# Recognition of a Gordonia DUF3263 protein by a nanobody

The target was the DUF3263 domain-containing protein from Gordonia.

Target sequence: MDASETRPPGEADAPGAHLSDDDRAIIDLSKRHYRTADAHAEAVRTELGLSVVDYFRELNRLVDDPEALAYSPIVVKRLRRNKLR

Starting nanobody (numbered sequentially along the chain): EVQLVESGGGLVQPGGSLRLSCAASGGTFSGVMIGWFRQAPGKEREFVAAIDPSSGDTAYADSVKGRFTISADNSKNTAYLQMNSLKPEDTAVYYCAKATIPGVRDWGQGTLVTVSS

Backbone model:
Amino acid sequence: MDASETRPPGEADAPGAHLSDDDRAIIDLSKRHYRTADAHAEAVRTELGLSVVDYFRELNRLVDDPEALAYSPIVVKRLRRNKLR
Amino acid sequence: EVQLVESGGGLVQPGGSLRLSCAASGGTFSGVMIGWFRQAPGKEREFVAAIDPSSGDTAYADSVKGRFTISADNSKNTAYLQMNSLKPEDTAVYYCAKATIPGVRDWGQGTLVTVSS
């Protein structure tokens, strides 16, 4: 049983405290389920105001960032697996 | 379905240049973002550059910005990675791949770039 389960998001010394609001938004949008890649890309453009290639670069940067891993471990670990496959 | 095949790797001296190619087969680039990644011996695979051939938008890893240029020629269904000012740290197997958000599907066999004096 993992004793670290007591670290909810948003606390003062919380995981991801050094991530910008934009970084958190990128991670949060990436964890949603999309039926198609086009739907995902549309959400990136409309909700984040980013090009798809910039979003992709930012995801690849965040995947290796310990603050991003701490913020959303499940999502970051899944993204790492997709990048490696 | 589009398959991508890398070519152009080789041995080059520090400060030299090399051009990698990523050719599409079985279709066209249309709607496909192309990414370059690399993996050095004993290290994790890392992002290098990406291009969306339909818009021309590009993005680069900080470690290669200013030295590498990604481009695409839609008429040849080929993307290119121009690598200038090469350093020993750039030694790696380079992979191109169809890049989709959120990830990369299917790696090719890669093309080896060795930067050594």

All structures and outcomes described here were predicted by computation, and none was measured.

## I101P

Predicted binding was essentially unchanged by the CDR3 swap I101P. The isoleucine had rested against target H40, A41, V52 and Y55. Proline kept the contact with Y55, reached target F56 and made a backbone hydrogen bond to H40, but gave up A41 and V52. Binder W107 also lost its packing against target L84. Gains and losses may have balanced, and the starting design remained the template.

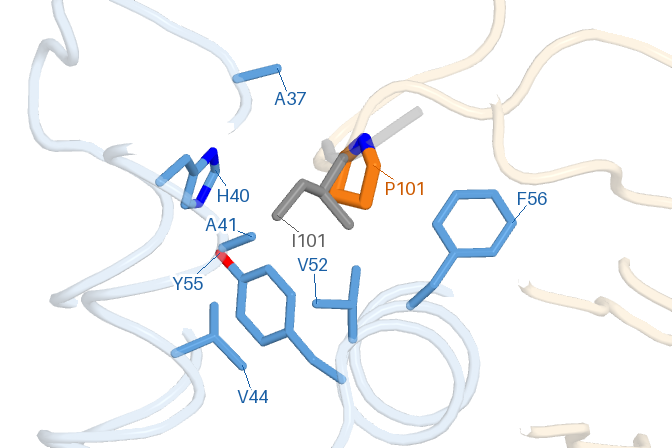
The I101P swap near target H40, Y55 and F56, with the old side chain gray, the new one orange and target residues blue. Only one of the repeated predictions is pictured each time, with dashes for its possible hydrogen bonds; the text follows the consensus of the predictions, so the two can differ.

## D52N, A59P and P102H

Together, D52N and A59P in CDR2 and P102H in CDR3 were computed to be strongly unfavorable. In the template, D52 grazed target V53, A59 lay against target V53 and R57, and P102 met target L79. The variant could not be placed reliably on the target, so no particular swap or contact could be blamed.

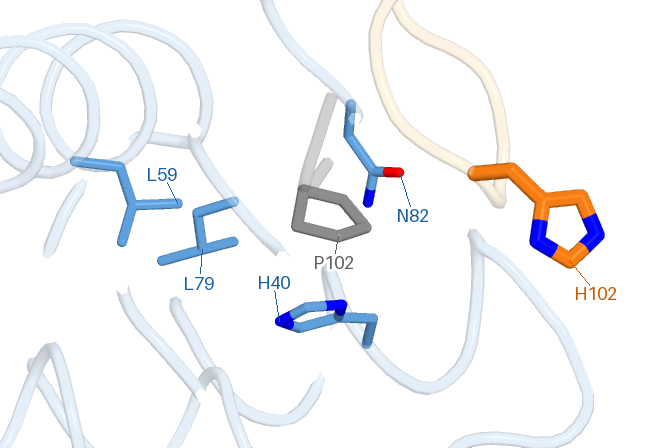
P102H near target H40, L59 and L79, with the variant laid onto the template's pose.

## D52G

The single swap D52G was predicted to impair binding. The aspartate had made only marginal contact with target V53, yet the glycine variant had no dependable binding mode. That contact hardly explained the loss, and the aspartate may instead have helped to shape CDR2.

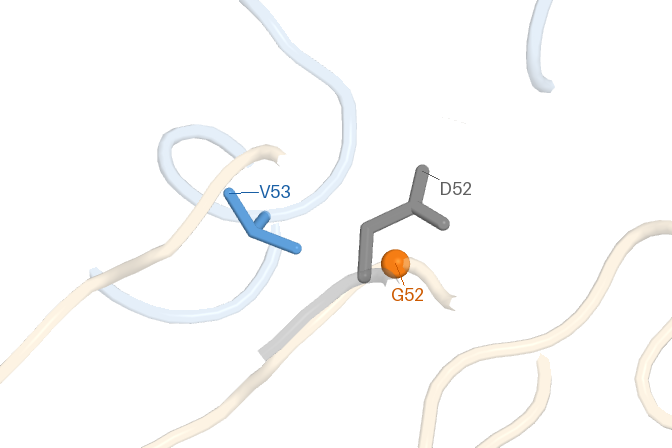
The D52G swap beside target V53.

## A99V

A99V, at the base of CDR3, left predicted binding about the same. Alanine and valine both sat against target F56, suggesting that either small nonpolar group suited the ring. Nearby, binder A50 gained contact with target V53 while binder M33 lost contact with F56. The template was kept.

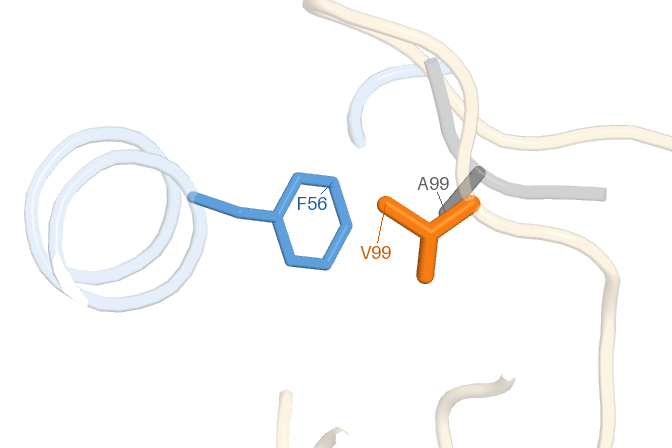
The A99V swap beside target F56.

## I51M, I101S and P102F

Predicted binding was greatly reduced when I51M was combined with I101S and P102F. Binder I51 had only brushed target V53, whereas I101 covered target H40, A41, V52 and Y55, and P102 touched target L79. No trustworthy complex emerged. A small polar serine may have served that largely nonpolar patch poorly, and phenylalanine may have crowded the loop, but these effects were not separated.

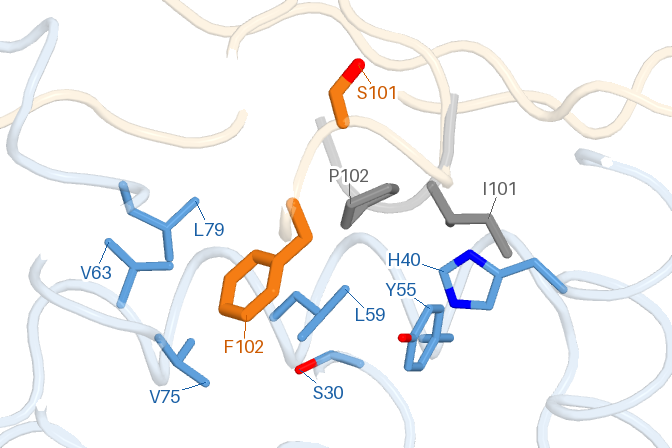
P102F and I101S with target H40, Y55, L59 and L79.

## M33F

The CDR1 swap M33F was predicted to improve binding, and this variant became the template. Methionine had contacted target V52, V53 and F56, of which phenylalanine retained the last two. Binder A50 gained contact with V53, and binder R45 formed a backbone hydrogen bond to target K83. The more rigid side chain may have seated the nanobody better on this hydrophobic stretch of helix.

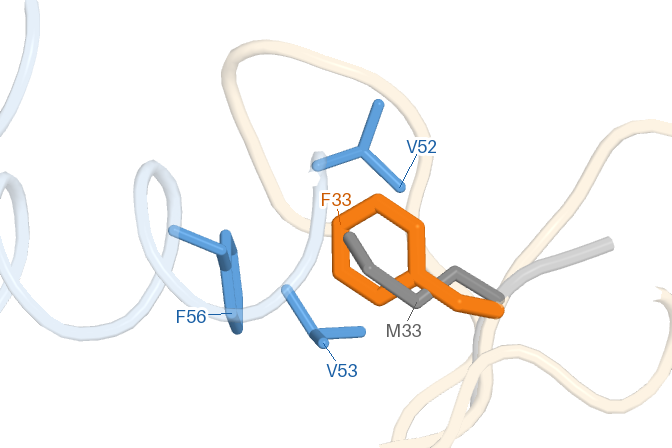
The M33F swap with target V52, V53 and F56.

## F33V and A59K

Pairing F33V with A59K was predicted to impair binding severely. Binder F33 had leaned on target V53 and F56, and A59 on target V53 and R57, but the variant's placement was uncertain. Lysine would bring both bulk and positive charge toward R57, a plausible penalty, although losing the ring at position 33 may also have mattered.

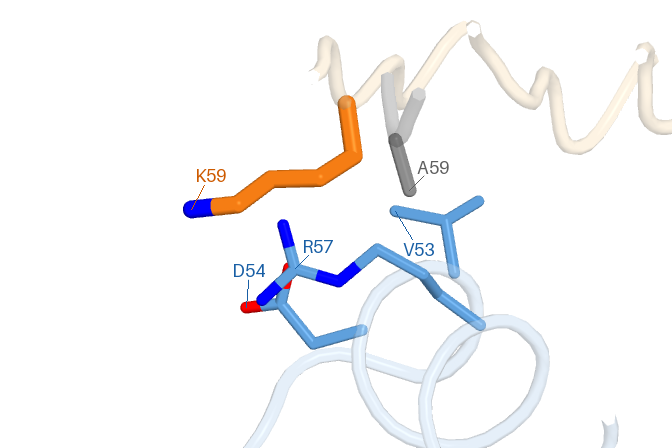
The A59K swap near target V53, D54 and R57.

## T58P

T58P in CDR2 was computed to be highly unfavorable. Threonine had lain at the fringe of target V53 and D54, and the proline variant yielded no reliable complex. With so little direct contact at stake, the likelier cause lay in the binder's backbone: proline removes an amide hydrogen and restricts the conformations a strand can adopt.

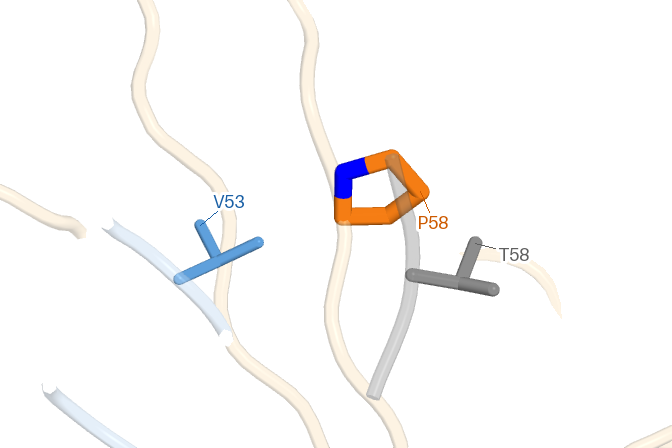
The T58P swap beside target V53.

## A59I

On its own, A59I sharply reduced predicted binding. The alanine methyl group had fitted against target V53 and R57, whereas the isoleucine variant found no convincing orientation. Because isoleucine is uncharged and nonpolar, the result suggested that added size was enough to disturb this site.

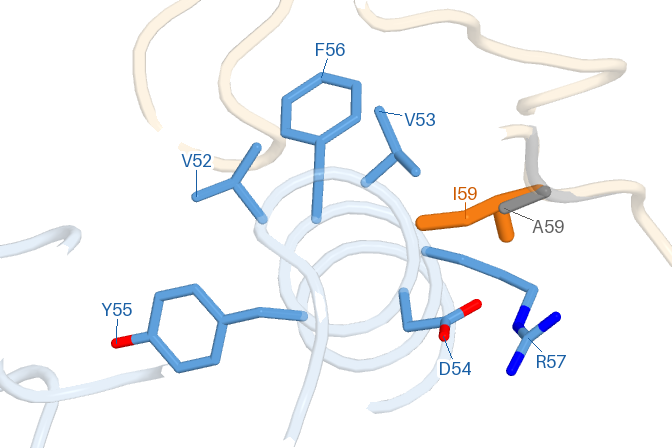
A59I near target V53, D54 and R57, with the variant superimposed on the template's pose.

## A50L, D57Y and T58S

The CDR2 swaps A50L, D57Y and T58S were together predicted to impair binding greatly. Binder A50 had contacted target V53, binder D57 had met target S51, and T58 had skimmed target V53 and D54. The new contacts could not be assigned with confidence. Leucine and tyrosine may have overfilled a close-fitting surface, though neither was tested alone.

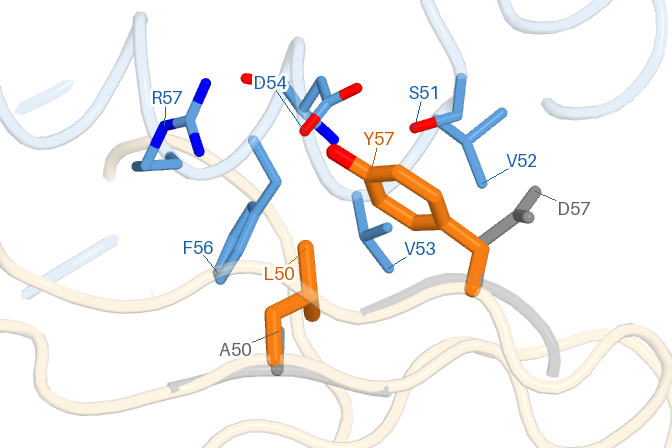
D57Y and A50L near target S51, V53 and F56, with the variant overlaid on the template's pose.

## A99V and R105D

Predicted binding was improved by A99V with R105D, and both swaps joined F33 in the template. V99 preserved the contact with target F56, while binder F33 lost its own. R105 had been just within reach of target R85, and D105 made no persistent target contact. Replacing a positive charge near that arginine may have eased repulsion. A99V had been neutral earlier, which pointed toward R105D, but that test preceded M33F and could not settle the credit.

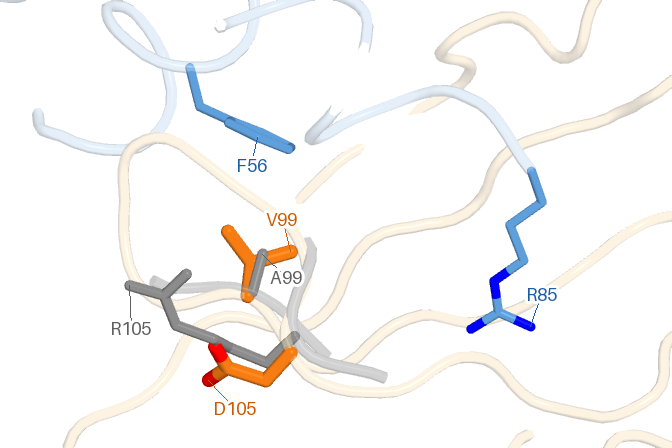
A99V and R105D with target F56 and R85.

## P102G

P102G was computed to be unfavorable and was not retained. Proline had nestled against target H40 and L79, whereas glycine held no lasting contact, although neighboring binder I101 gained target A37. In this loop, with isoleucine at position 101, the proline's packing or its stiffness was apparently useful.

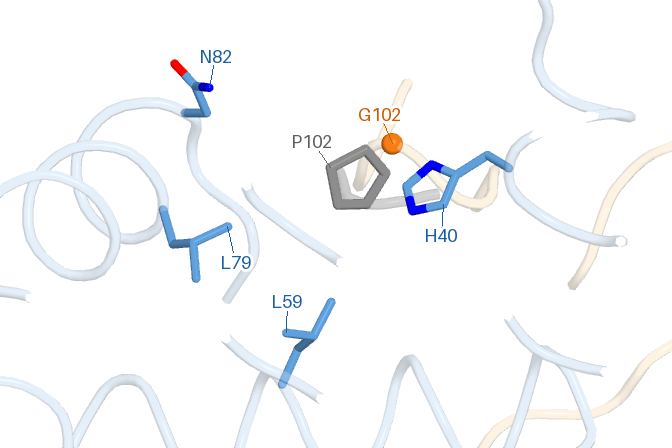
The P102G swap near target H40 and L79.

## G103F

With G103F, predicted binding was effectively unchanged. Glycine had scarcely reached target N82, while phenylalanine spread across target R78, L79 and N82. Binder F33 also regained target F56, binder A59 reached target D54, and binder V104 made a backbone hydrogen bond to N82. The contacts did not explain why this broader interface brought no benefit, and the template kept its glycine.

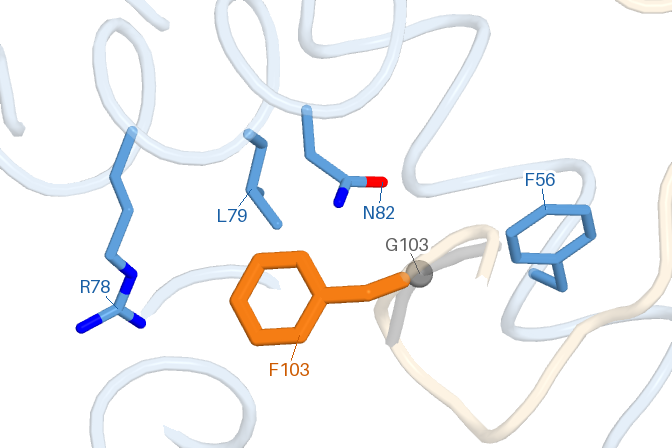
The G103F swap with target R78, L79 and N82.

## A50T and I101L

A large reduction in predicted binding followed A50T with I101L. Threonine kept the alanine's contact with target V53 and added target F56, while leucine met the same target residues as isoleucine: H40, A41, V52 and Y55. Binder D57 shifted from target S51 to V53. These modest changes gave no clear explanation, though a hydroxyl buried against nonpolar groups or an ill-fitting leucine branch could have contributed.

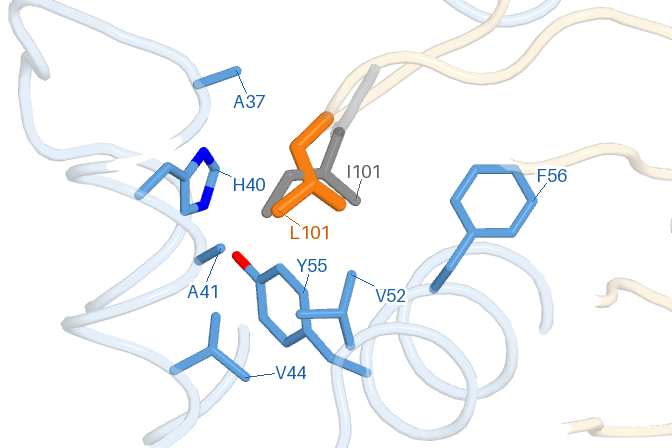
The I101L swap among target H40, A41, V52 and Y55.

## I51L, G103R and D106S

The combination of I51L, G103R and D106S was computed to be roughly neutral, leaving the template as it was. Binder position 51 stayed at the edge of target V53, and position 106 had no stable target partner before or after. R103 settled against target N82, and binder I101 gained target F56. Position 103 again seemed to accept a large side chain without profiting from it.

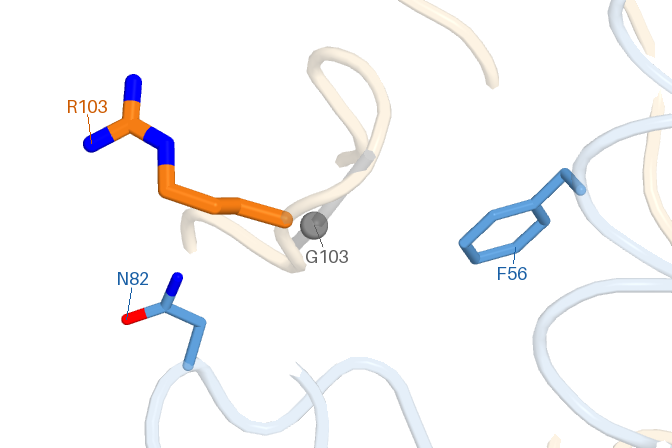
The G103R swap with target F56 and N82.

## P102S, G103L and V104W

Three adjacent CDR3 swaps, P102S, G103L and V104W, were predicted to impair binding markedly. Serine exchanged the proline's packing against target H40 and L79 for a hydrogen bond to H40. L103, like glycine, only grazed target N82. W104 pressed against target N60 and N82, where valine had lightly touched target F56 and N82, and binder I101 gained target A37. The added contacts may have failed to offset a less suitable loop shape.

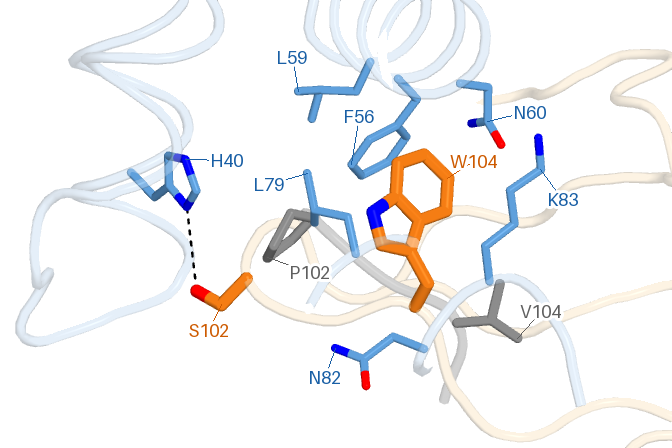
V104W and P102S near target H40, N60, L79 and N82.

## F33I, I101P and P102G

The variant carrying F33I, I101P and P102G was computed to be favorable and became the template. I33 retained target V52 but released target V53. P101 covered the same patch as isoleucine (target H40, A41, V52 and Y55), while G102 lost target L79 and only brushed target H40 and K83. Binder T100 gained target A37, and binder V104 formed a hydrogen bond with K83, backbone to backbone.

In earlier templates, I101P alone had been neutral and P102G alone unfavorable. Together they moved the proline one position earlier, perhaps preserving stiffness while glycine allowed a different turn. The share owed to F33I remained unknown.

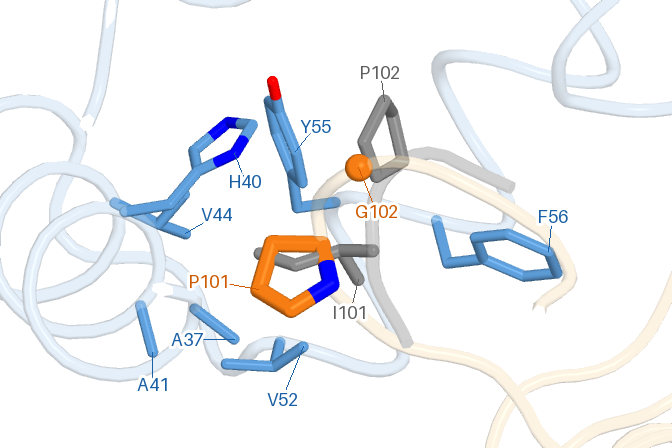
I101P and P102G with target A37, H40, A41, V52 and Y55.

## I51N, D52F and G102Y

Predicted binding was greatly reduced by I51N, D52F and G102Y together. The original residues had made only glancing contacts, I51 and D52 with target V53 and G102 with target H40 and K83, and the variant had no well-defined placement. A polar residue at the usually inward-facing position 51, or aromatic bulk at the other two, may have distorted the loops.

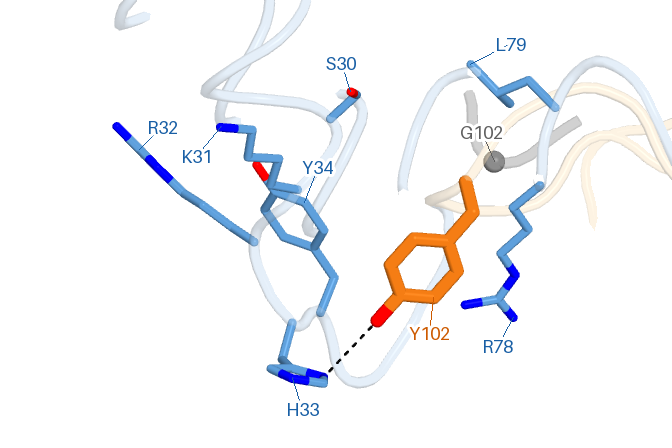
The G102Y swap near target K31, H33, Y34 and L79.

## The final design

The best design was the template established by F33I, I101P and P102G. It differed from the start by M33I, A99V, I101P, P102G and R105D. Its predicted binding was greatly improved over the start, and its interface was modelled with confidence.

Final sequence: EVQLVESGGGLVQPGGSLRLSCAASGGTFSGVIIGWFRQAPGKEREFVAAIDPSSGDTAYADSVKGRFTISADNSKNTAYLQMNSLKPEDTAVYYCAKVTPGGVDDWGQGTLVTVSS

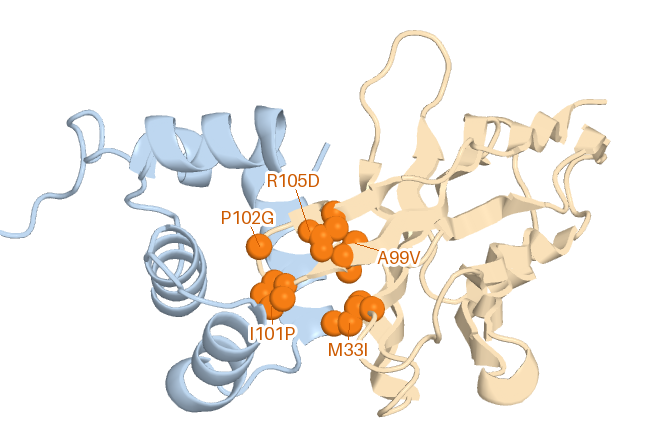
The whole final complex, with the target pale blue, the binder pale orange and side chains that differ from the start as orange spheres.

## What the predictions favored

The predictions favored nonpolar coverage of the target helix from V52 to N60. Binder F37, F47 and V99 gathered around target F56, binder I33 met target V52, and binder A50 and A59 lay against target V53. Phenylalanine and isoleucine at position 33 each appeared in improved variants, and position 99 accepted alanine or valine. The unedited framework also held the target's C-terminal region, through a salt bridge from binder E44 to target R80 and contacts from binder R45 and W107 to target R85.

In CDR3, the favored designs set isoleucine or proline at position 101 against target H40, A41, V52 and Y55, and kept a proline at either 101 or 102. Aspartate at binder position 105 accompanied a predicted gain, while extra bulk at 103 offered none. Histidine, phenylalanine, tyrosine and serine at 102 appeared only in strongly unfavorable combinations.

In CDR2, the predictions favored keeping alanine at 50 and 59, aspartate at 52 and threonine at 58. Single swaps argued against isoleucine at 59, glycine at 52 and proline at 58, whereas the case against larger residues at 50 rested on combinations. Added bulk and altered backbone flexibility were the main things to avoid in this segment, even at positions that hardly met the target.